# Side-chain swaps in a minibinder for a DUF4065 protein

The target was a DUF4065 domain-containing protein from Pseudomonadota.

Target sequence: MDYKSLAVANYFLEKAKSNNDTLTPMQLIKLAYIAHGWMLGKHGSALLLEPVEAWQYGPVIPSIYQAVKNFRSSPVEYIQGYSQYAPIQFNPNELDVMNKVYKKYGKYDGIVLSNATHQPSSPWSQVPVNYPALPISNDLIEHYYRNNVVNTPHSAL

Starting binder sequence: MRSEFFFKFLKLYNRSYKKAKNDEERKKIKKIYSELLWDLMSGPGEDEDSYIKEYKKRVKKARQ

Modelled complex:
């Protein structure tokens, strides 16, 4: 269980709540993945400390998946019980990226966000399906986001 | 090939969504698709055709 991944998920849940909105498990996983890609592409540093995995139908962050899997398509409740073990603080770059990612991508449903991660040139599309799932390297994610997302004003998702 | 089924299922969803008669039906169709897409990611590995059959069944019921 990676508590930084859970803190990222809770940050997005808090942003949604402050906007009188909710997020599904699919939205949370994809928003966290996108934020990780923006951190790598913009700042060269990882947001998530666990590997992003290439599952059959998209990139997945295992700790977030395990915490929210039983919600399915329903709104996710705030994830409890981790802060007392390892207080998670986000630095200014991480806060800026997560805020911008929520503002830009939080309006899209999980179907739209999932489609974006399946594009033929995406990092996920370049990793073979395997059992157990293979990681999507941070270098691959960084290369994609730097060249196709962060530095392109009208970029794809 | 890896994305082939994903886009096949997405096309089916998009056609159903465009043909919906009102916003209530569109919400039902989106919910059905979202649940099945999630189950594909987390499920025990049923064949892909069974997901399309289940989707069509639930959409038909939602339209009554």
């Amino acid at each position: 269980m990676d508590y930084k991944s859970l803190a990222v998920a809770n940050y997005f849940l808090e942003k949604a709540k402050s906007n009188n909105d909710t997020l599904t498990p699919m939205q949370l996983i994809k928003l966290a993945y996108i934020a990780h890609g923006w951190m790598l592409g913009k700042h060269g540093s990882a947001l998530l400390l666990e590997p992003v995995e290439a599952w059959q139908y998209g990139p997945v962050i295992p700790s977030i998946y395990q915490a929210v899997k039983n919600f399915r398509s329903s709104p996710v409740e705030y994830i409890q019980g981790y802060s007392q073990y390892a207080p998670i603080q986000f630095n200014p770059n991480e806060l800026d990226v997560m805020n911008k990612v929520y503002k830009k991508y939080g309006k899209y449903d999980g179907i739209v966000l999932s489609n974006a991660t399946h594009q033929p040139s995406s990092p996920w599309s370049q990793v073979p399906v395997n059992y157990p799932a293979l990681p999507i390297s941070n270098d691959l994610i960084e290369h994609y986001y730097r060249n196709n997302v962060v530095n392109t004003p009208h970029s794809a998702l | 090939m890896r994305s082939e089924f994903f886009f096949k299922f997405l096309k089916l969803y998009n056609r159903s969504y465009k043909k919906a008669k009102n916003d209530e039906e569109r919400k039902k169709i989106k919910k059905i698709y979202s649940e099945l897409l999630w189950d594909l990611m987390s499920g025990p590995g049923e064949d892909e055709d069974s997901y399309i059959k289940e989707y069509k069944k639930r959409v038909k019921k939602a339209r009554q």

All structures here were computed, and the binding outcomes are predictions drawn from those models, not measurements.

## The N-terminal loop and the first two helices

The first step was R2W, in the binder's N-terminal loop. R2 lay against target W124, P128 and V129 and hydrogen-bonded to the backbone of V127. The swap was a predicted loss. Tryptophan kept only the W124 contact, and binder F7 left target H118, although binder F6 and M41 gained target Y57. The rigid ring was probably a poor substitute for a flexible chain that could reach the target backbone.

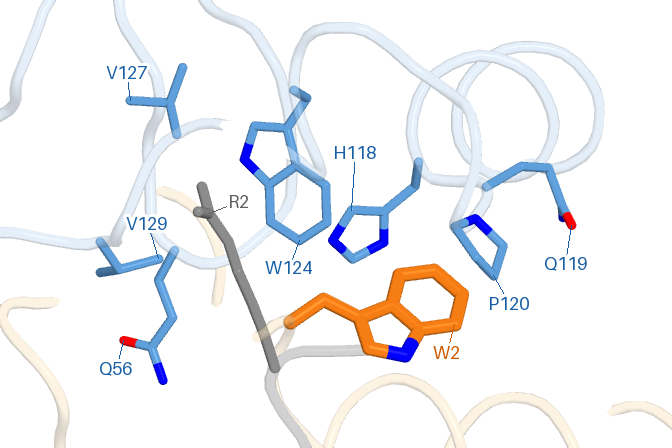
R2W near target W124, V127 and V129, with the old side chain gray, the new one orange and target residues blue. Dashes in these pictures mark polar contacts in a single prediction; some don't hold up in repeat predictions, and the text doesn't count them.

Next came F7I/Y13H/D39P. In helix 1 of the binder, F7 touched target H118 and Y13 touched target I111; in helix 2, D39 formed a salt bridge with target R72. By the model, this design was far less likely to bind than the starting one. It could not be placed reliably on the target. Proline lacks the backbone NH that a helix needs, making D39P a plausible but unproven cause.

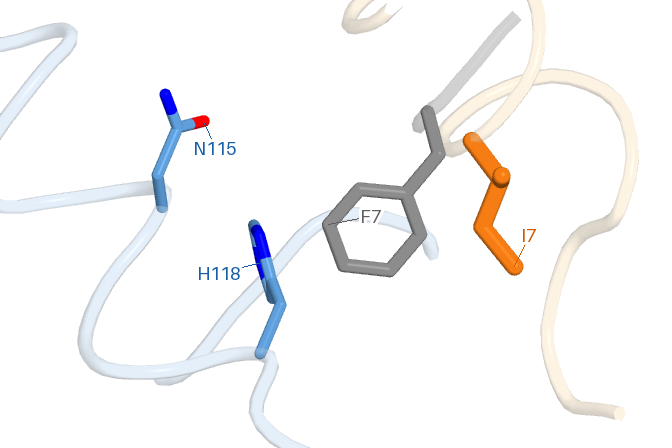
F7I beside target N115 and H118.

Y33M replaced a helix 2 tyrosine that rested against target I111. It was predicted to stabilize the complex and gave the best design so far. M33 kept the contact, and binder L37 now reached I111 too. A slimmer, flexible side chain likely let the helix settle more closely around this branched hydrophobic residue.

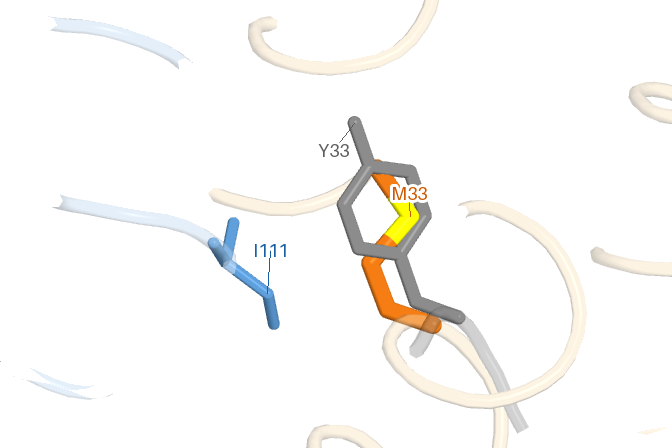
Y33M beside target I111.

With M33 carried forward, E35D shortened a helix 2 side chain that only grazed target R72 and S73. The prediction hardly moved, and E35 stayed. Both D35 and binder K31 formed hydrogen bonds to target S73. Such bonds may add little when they merely replace bonds to water.

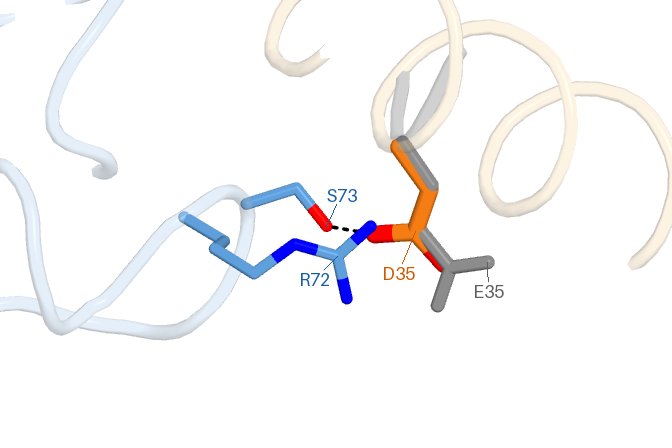
E35D near target R72 and S73.

R2I/S34Q/D39Q changed both the N-terminal loop and helix 2. R2 met target W124, V129 and the V127 backbone, S34 brushed target S73 and I111, and D39 paired with target R72. The combination was inferior by the score. I2 shifted to target P120, and Q39 had no lasting partner. Q34 gained target I111 and binder M1 made a backbone hydrogen bond with target S125, but these apparently could not offset the lost salt bridge and arginine contacts.

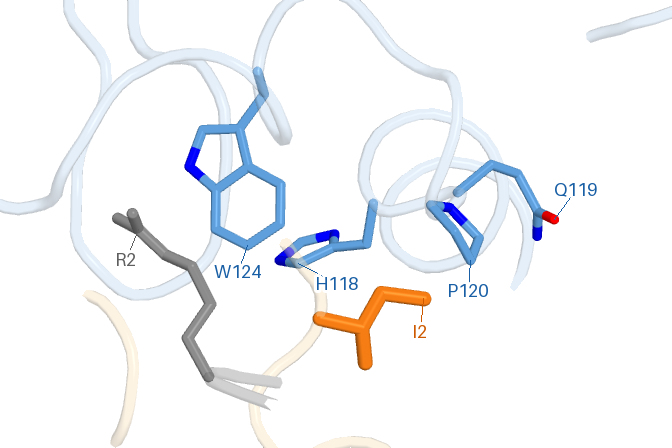
R2I near target P120 and W124, with the old binder overlaid on the new pose.

## Helix 2 and the surface around target M26 and Y57

W38Q exchanged a helix 2 tryptophan that lay among target P25, M26, I29, Y65, K69 and R72. A large predicted loss followed. Glutamine retained only R72. Because this swap stood alone, it showed directly how much the model depended on W38. The broad indole ring probably suits a site lined with hydrophobic residues and the nonpolar stems of lysine and arginine, which a smaller polar amide cannot cover.

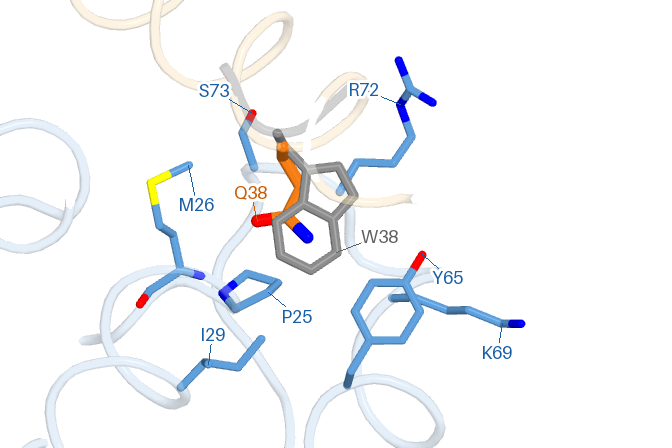
W38Q among target P25, M26, I29, Y65, K69 and R72.

Two positions along, L40I altered a leucine that leaned on target Y57. The model made this design less likely to bind. I40 still touched Y57 and binder F7 gained target P120, but binder E48 no longer lay against the tyrosine. Isoleucine branches closer to the backbone, which may have disturbed the fit around that ring.

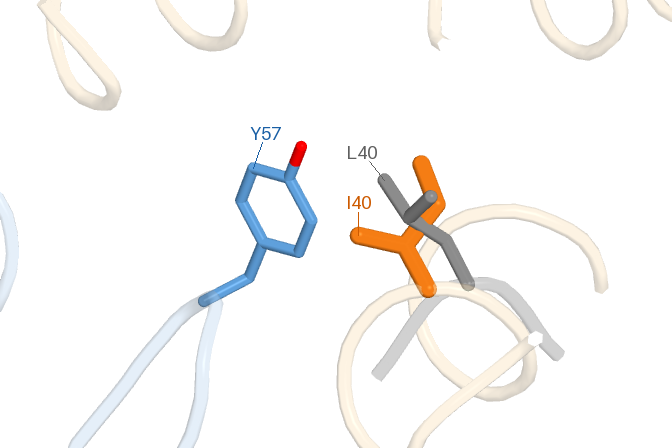
L40I beside target Y57.

The following step was L37F/L40F/E48A. L37 spanned target M26 and I111, while L40 and the helix 3 residue E48 both met target Y57, E48 with a hydrogen bond. The swaps were predicted to destabilize the complex greatly. Both phenylalanines kept the old partners, F37 added target S114, and the binder's N-terminal region gained contacts, but A48 fell away from the target. Crowding by the rings, loss of the hydrogen bond, or both could have been responsible.

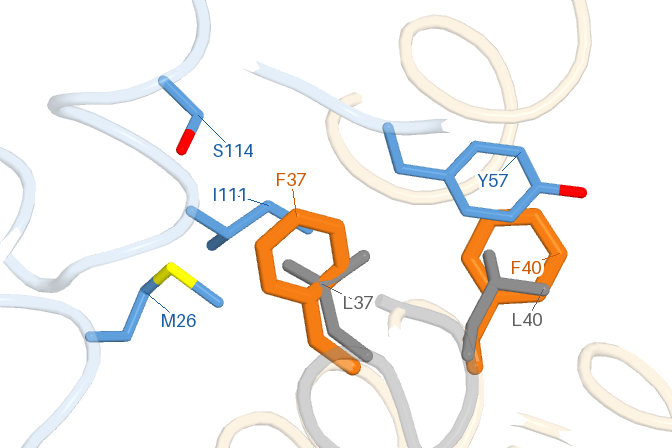
L37F and L40F with target M26, Y57, I111 and S114.

## From target W124 across to V60

R2K/S3G/F6M altered the N-terminal loop and helix 1. R2 contacted target W124, V127 and V129, S3 skimmed target H118 and W124, and F6 lay across target S114, N115 and H118. This was a predicted gain, and all three swaps entered the best design so far. K2 hydrogen-bonded to the backbones of both W124 and V127 and added target S125. G3 stayed marginal, while M6 sat between target Y57 and H118. Lysine's amino group may suit those backbone carbonyls, though its contribution was not isolated.

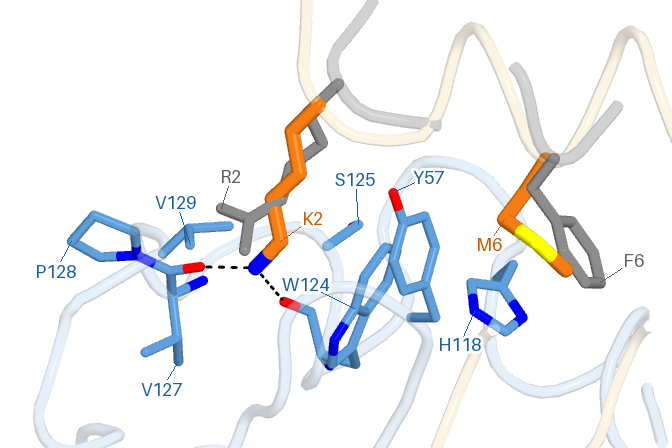
R2K and F6M with target Y57, H118, W124, S125 and V127.

In F7T/E35N/L37F, only L37 had firm partners beforehand, target M26 and I111; F7 by now had none, and E35 was just within reach of target S73. The result was far inferior by the score. T7 remained unengaged, N35 hydrogen-bonded to S73, and F37 traded I111 for target S114. L37F had now appeared in two large predicted losses, suggesting that an aromatic ring was too bulky here.

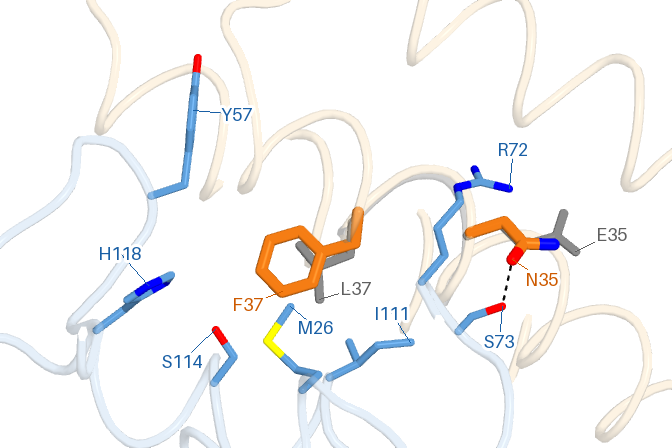
L37F and E35N near target M26, S73, I111 and S114.

Then came L10V/M41L/P44N. L10 in helix 1 touched target N115, M41 in helix 2 met target M26, V60 and Y65, and P44 in the following loop grazed target Q56. By the model, the binder became more likely to bind, and all three swaps were carried forward. V10 kept N115, and N44 had no persistent contact. L41 held M26 and V60 while exchanging Y65 for target Y57 and G58. Leucine may fit that patch better, although the other swaps could have helped.

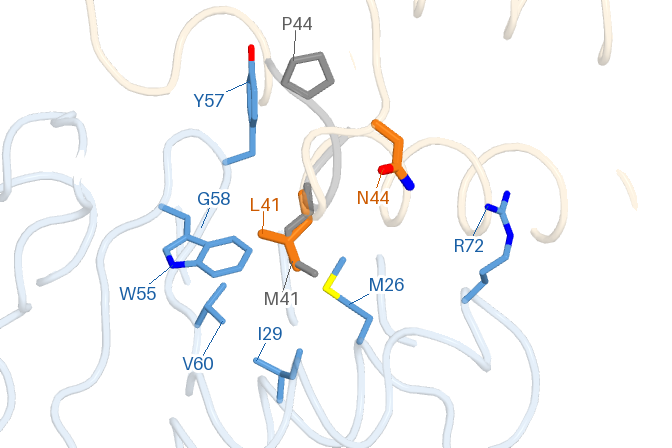
M41L and P44N with target M26, Y57, G58 and V60.

## Helix 1 along target N115 and H118

M6I/F9L/E35D replaced the methionine between target Y57 and H118, a helix 1 phenylalanine with no regular target partner, and the glutamate near target S73. It was predicted to destabilize the complex. I6 kept both neighbors, L9 stayed off the target, and D35 touched target R72. D35 and binder K31 again bonded to S73, but binder L41 lost Y57. F9 may have supported the binder's own fold, something these contacts cannot establish.

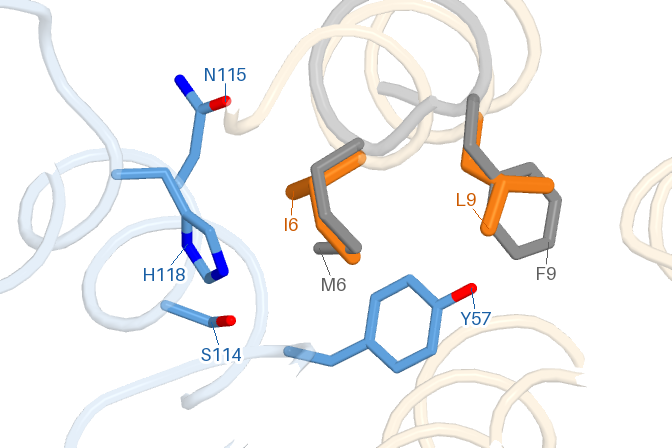
M6I and F9L near target Y57, N115 and H118.

M6I was then made alone, on the same methionine bridging target Y57 and H118. The design was about level by the score, so M6 remained. Isoleucine made the same contacts, suggesting that either medium-sized hydrophobic side chain would serve. Since E35D had also been neutral in an earlier design, suspicion for the previous step fell on F9L or on the combination.

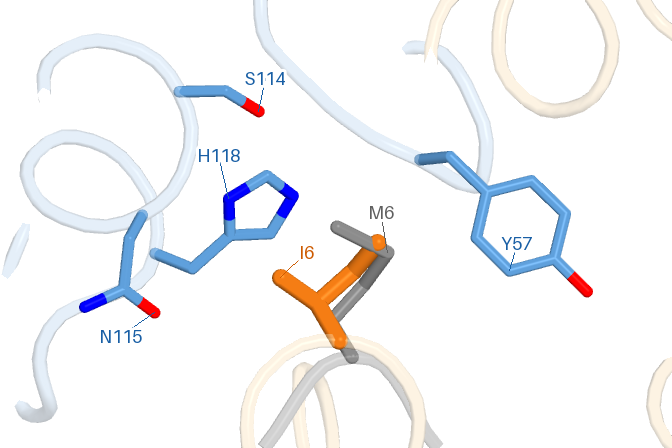
M6I with target Y57 and H118.

G3R/V10Q/E48M involved a glycine lightly touching target W124, a valine against target N115, and the glutamate bonded to target Y57. The outcome was a predicted loss. R3 rested on W124 and Q10 kept N115, but binder K2 lost its W124 hydrogen bond and its contact with target S125. M48 left Y57 and merely brushed target Q56. The arginine may have displaced its lysine neighbor, while methionine could not replace glutamate's hydrogen bond.

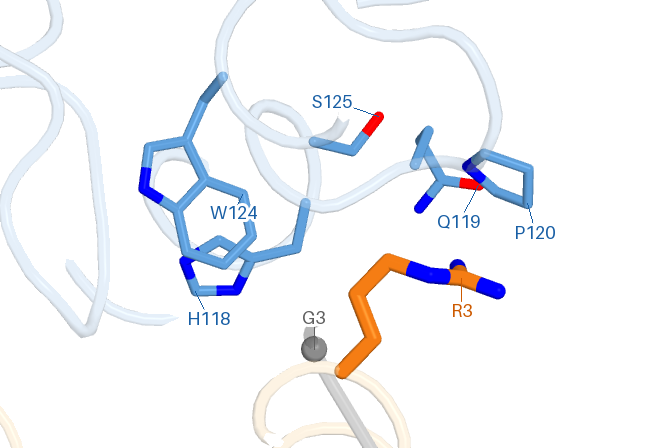
G3R near target H118, W124 and S125.

## The hydrophobic center and its polar rim

M33F/D39K/S42L lay wholly in helix 2, where M33 touched target I111, D39 paired with target R72, and S42 met target Y65. The model judged it far less likely to bind than the best design so far. No dependable bound arrangement emerged, so there were no new contacts to interpret. Lysine would put a positive charge near R72, and the two larger side chains might have added crowding.

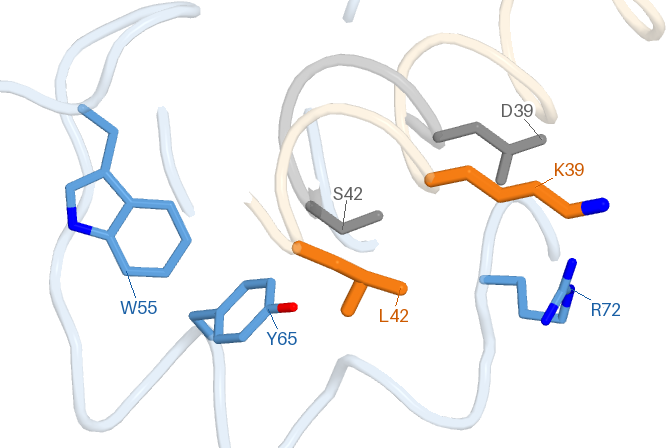
S42L and D39K near target W55, Y65 and R72.

The next step was W38M/L41M/E48W. W38 occupied its site around target M26, I29 and Y65, L41 covered target M26, Y57, G58 and V60, and E48 bonded to Y57. The predicted loss was large. M38 kept most partners but missed I29, M41 lost Y57 and G58, and W48 touched Y57 without a hydrogen bond. Binder S42 gained a bond to Y65, while binder R58 came close to the like-charged target R72. Poorer filling of the hydrophobic surface probably contributed.

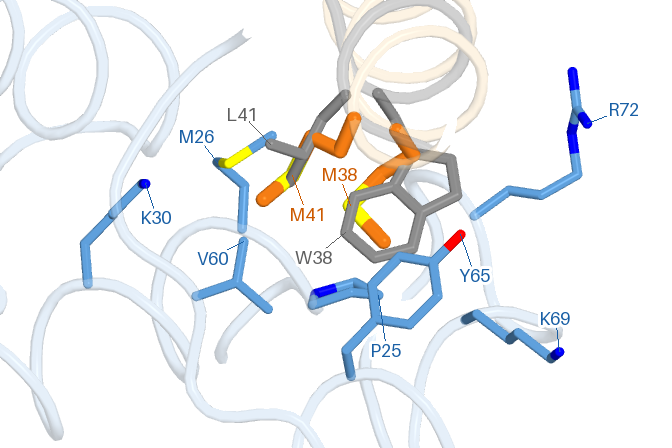
W38M and L41M among target P25, M26, V60, Y65, K69 and R72.

M6I/V10L/E46L changed M6, between target Y57 and H118, V10, against target N115, and E46, a loop residue without a stable partner. Predicted binding was essentially unchanged, and the swaps were not kept. I6 touched only H118, L10 retained N115, L46 stayed free, and binder S42 bonded to target Y65. Modest hydrophobic changes seemed tolerable along this face of helix 1.

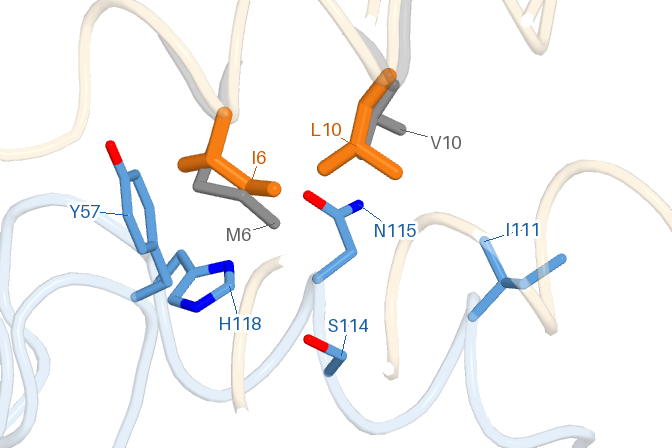
M6I and V10L near target Y57, N115 and H118.

In M6F/L37E/L41F, the outgoing residues were M6 at target Y57 and H118, L37 at target M26 and I111, and L41 at target M26, Y57, G58 and V60. The set was predicted to destabilize the complex severely. Yet contacts spread: F6 added target I111 and S114, E37 hydrogen-bonded to S114 and the I111 backbone, and F41 reached target I29 and Y65 while losing G58. The added contacts do not explain the result. Burying a charge between hydrophobic residues may have cost more than the bonds returned, and the rings may have strained the fit.

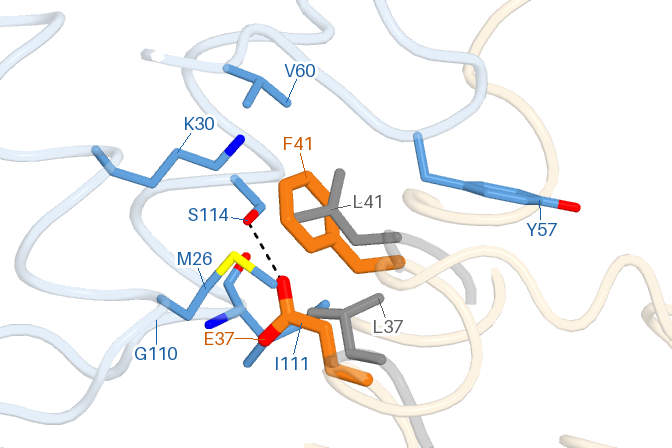
L41F and L37E with target M26, Y57, V60, I111 and S114.

K2R/L37F/E48Q replaced the lysine bonded to the target W124 and V127 backbones, the leucine between target M26 and I111, and the glutamate at target Y57. By the score, it was far inferior. R2 and Q48 preserved the hydrogen bonds, and F37 again reached target S114. Helix 1 gained contacts, but binder L41 lost target V60 and binder S42 lost target Y65. A bulky F37 shifting helix 2 would fit this pattern, although L37F was never tested alone.

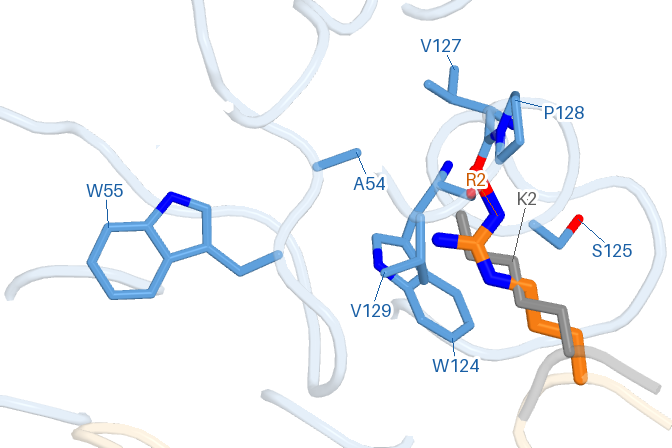
K2R near target W124, S125, V127 and P128.

## The whole interface

The best design overall combined Y33M, R2K/S3G/F6M and L10V/M41L/P44N. By the model, it was far more likely to bind than the starting design, and its interface was predicted with confidence.

Final binder sequence: MKGEFMFKFVKLYNRSYKKAKNDEERKKIKKIMSELLWDLLSGNGEDEDSYIKEYKKRVKKARQ

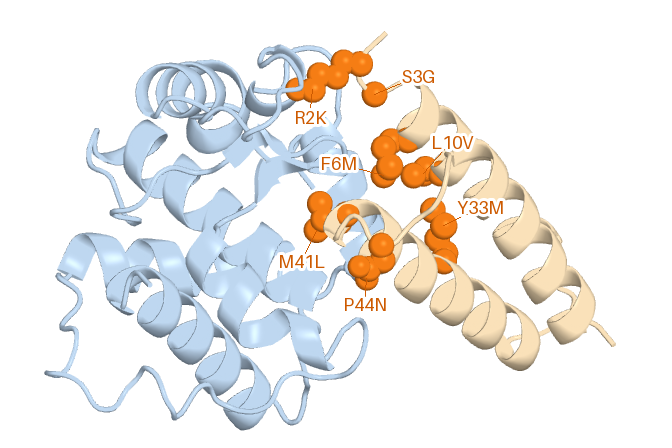
The whole final complex, with the target pale blue, the binder pale orange and side chains that differ from the start as orange spheres.

The predictions favored a binder built around a closely fitted hydrophobic face on helix 2. Single swaps gave the firmest evidence: tryptophan at 38 for the site around target M26, I29 and Y65, leucine over isoleucine at 40 beside target Y57, and methionine over tyrosine at 33 against target I111. Combined swaps also pointed to leucine at 37 and 41.

Around that face, the favored design had lysine at 2 to reach the target backbone at W124 and V127, and medium or small hydrophobic residues at 6 and 10. It kept aspartate at 39 opposite target R72 and glutamate at 48 for target Y57. Every step that changed either acid was a predicted loss, though always alongside other swaps. The salt bridge from binder K30 to target D109 persisted but was never tested.

The predictions disfavored designs with a smaller residue at 38, a ring or a charge at 37, or proline or lysine at 39. Extra hydrogen bonds to target S73 brought no evident benefit, and several designs gained contacts while becoming less likely to bind by the model. Matching side-chain size and polarity to each site appeared to matter more than touching more of the target.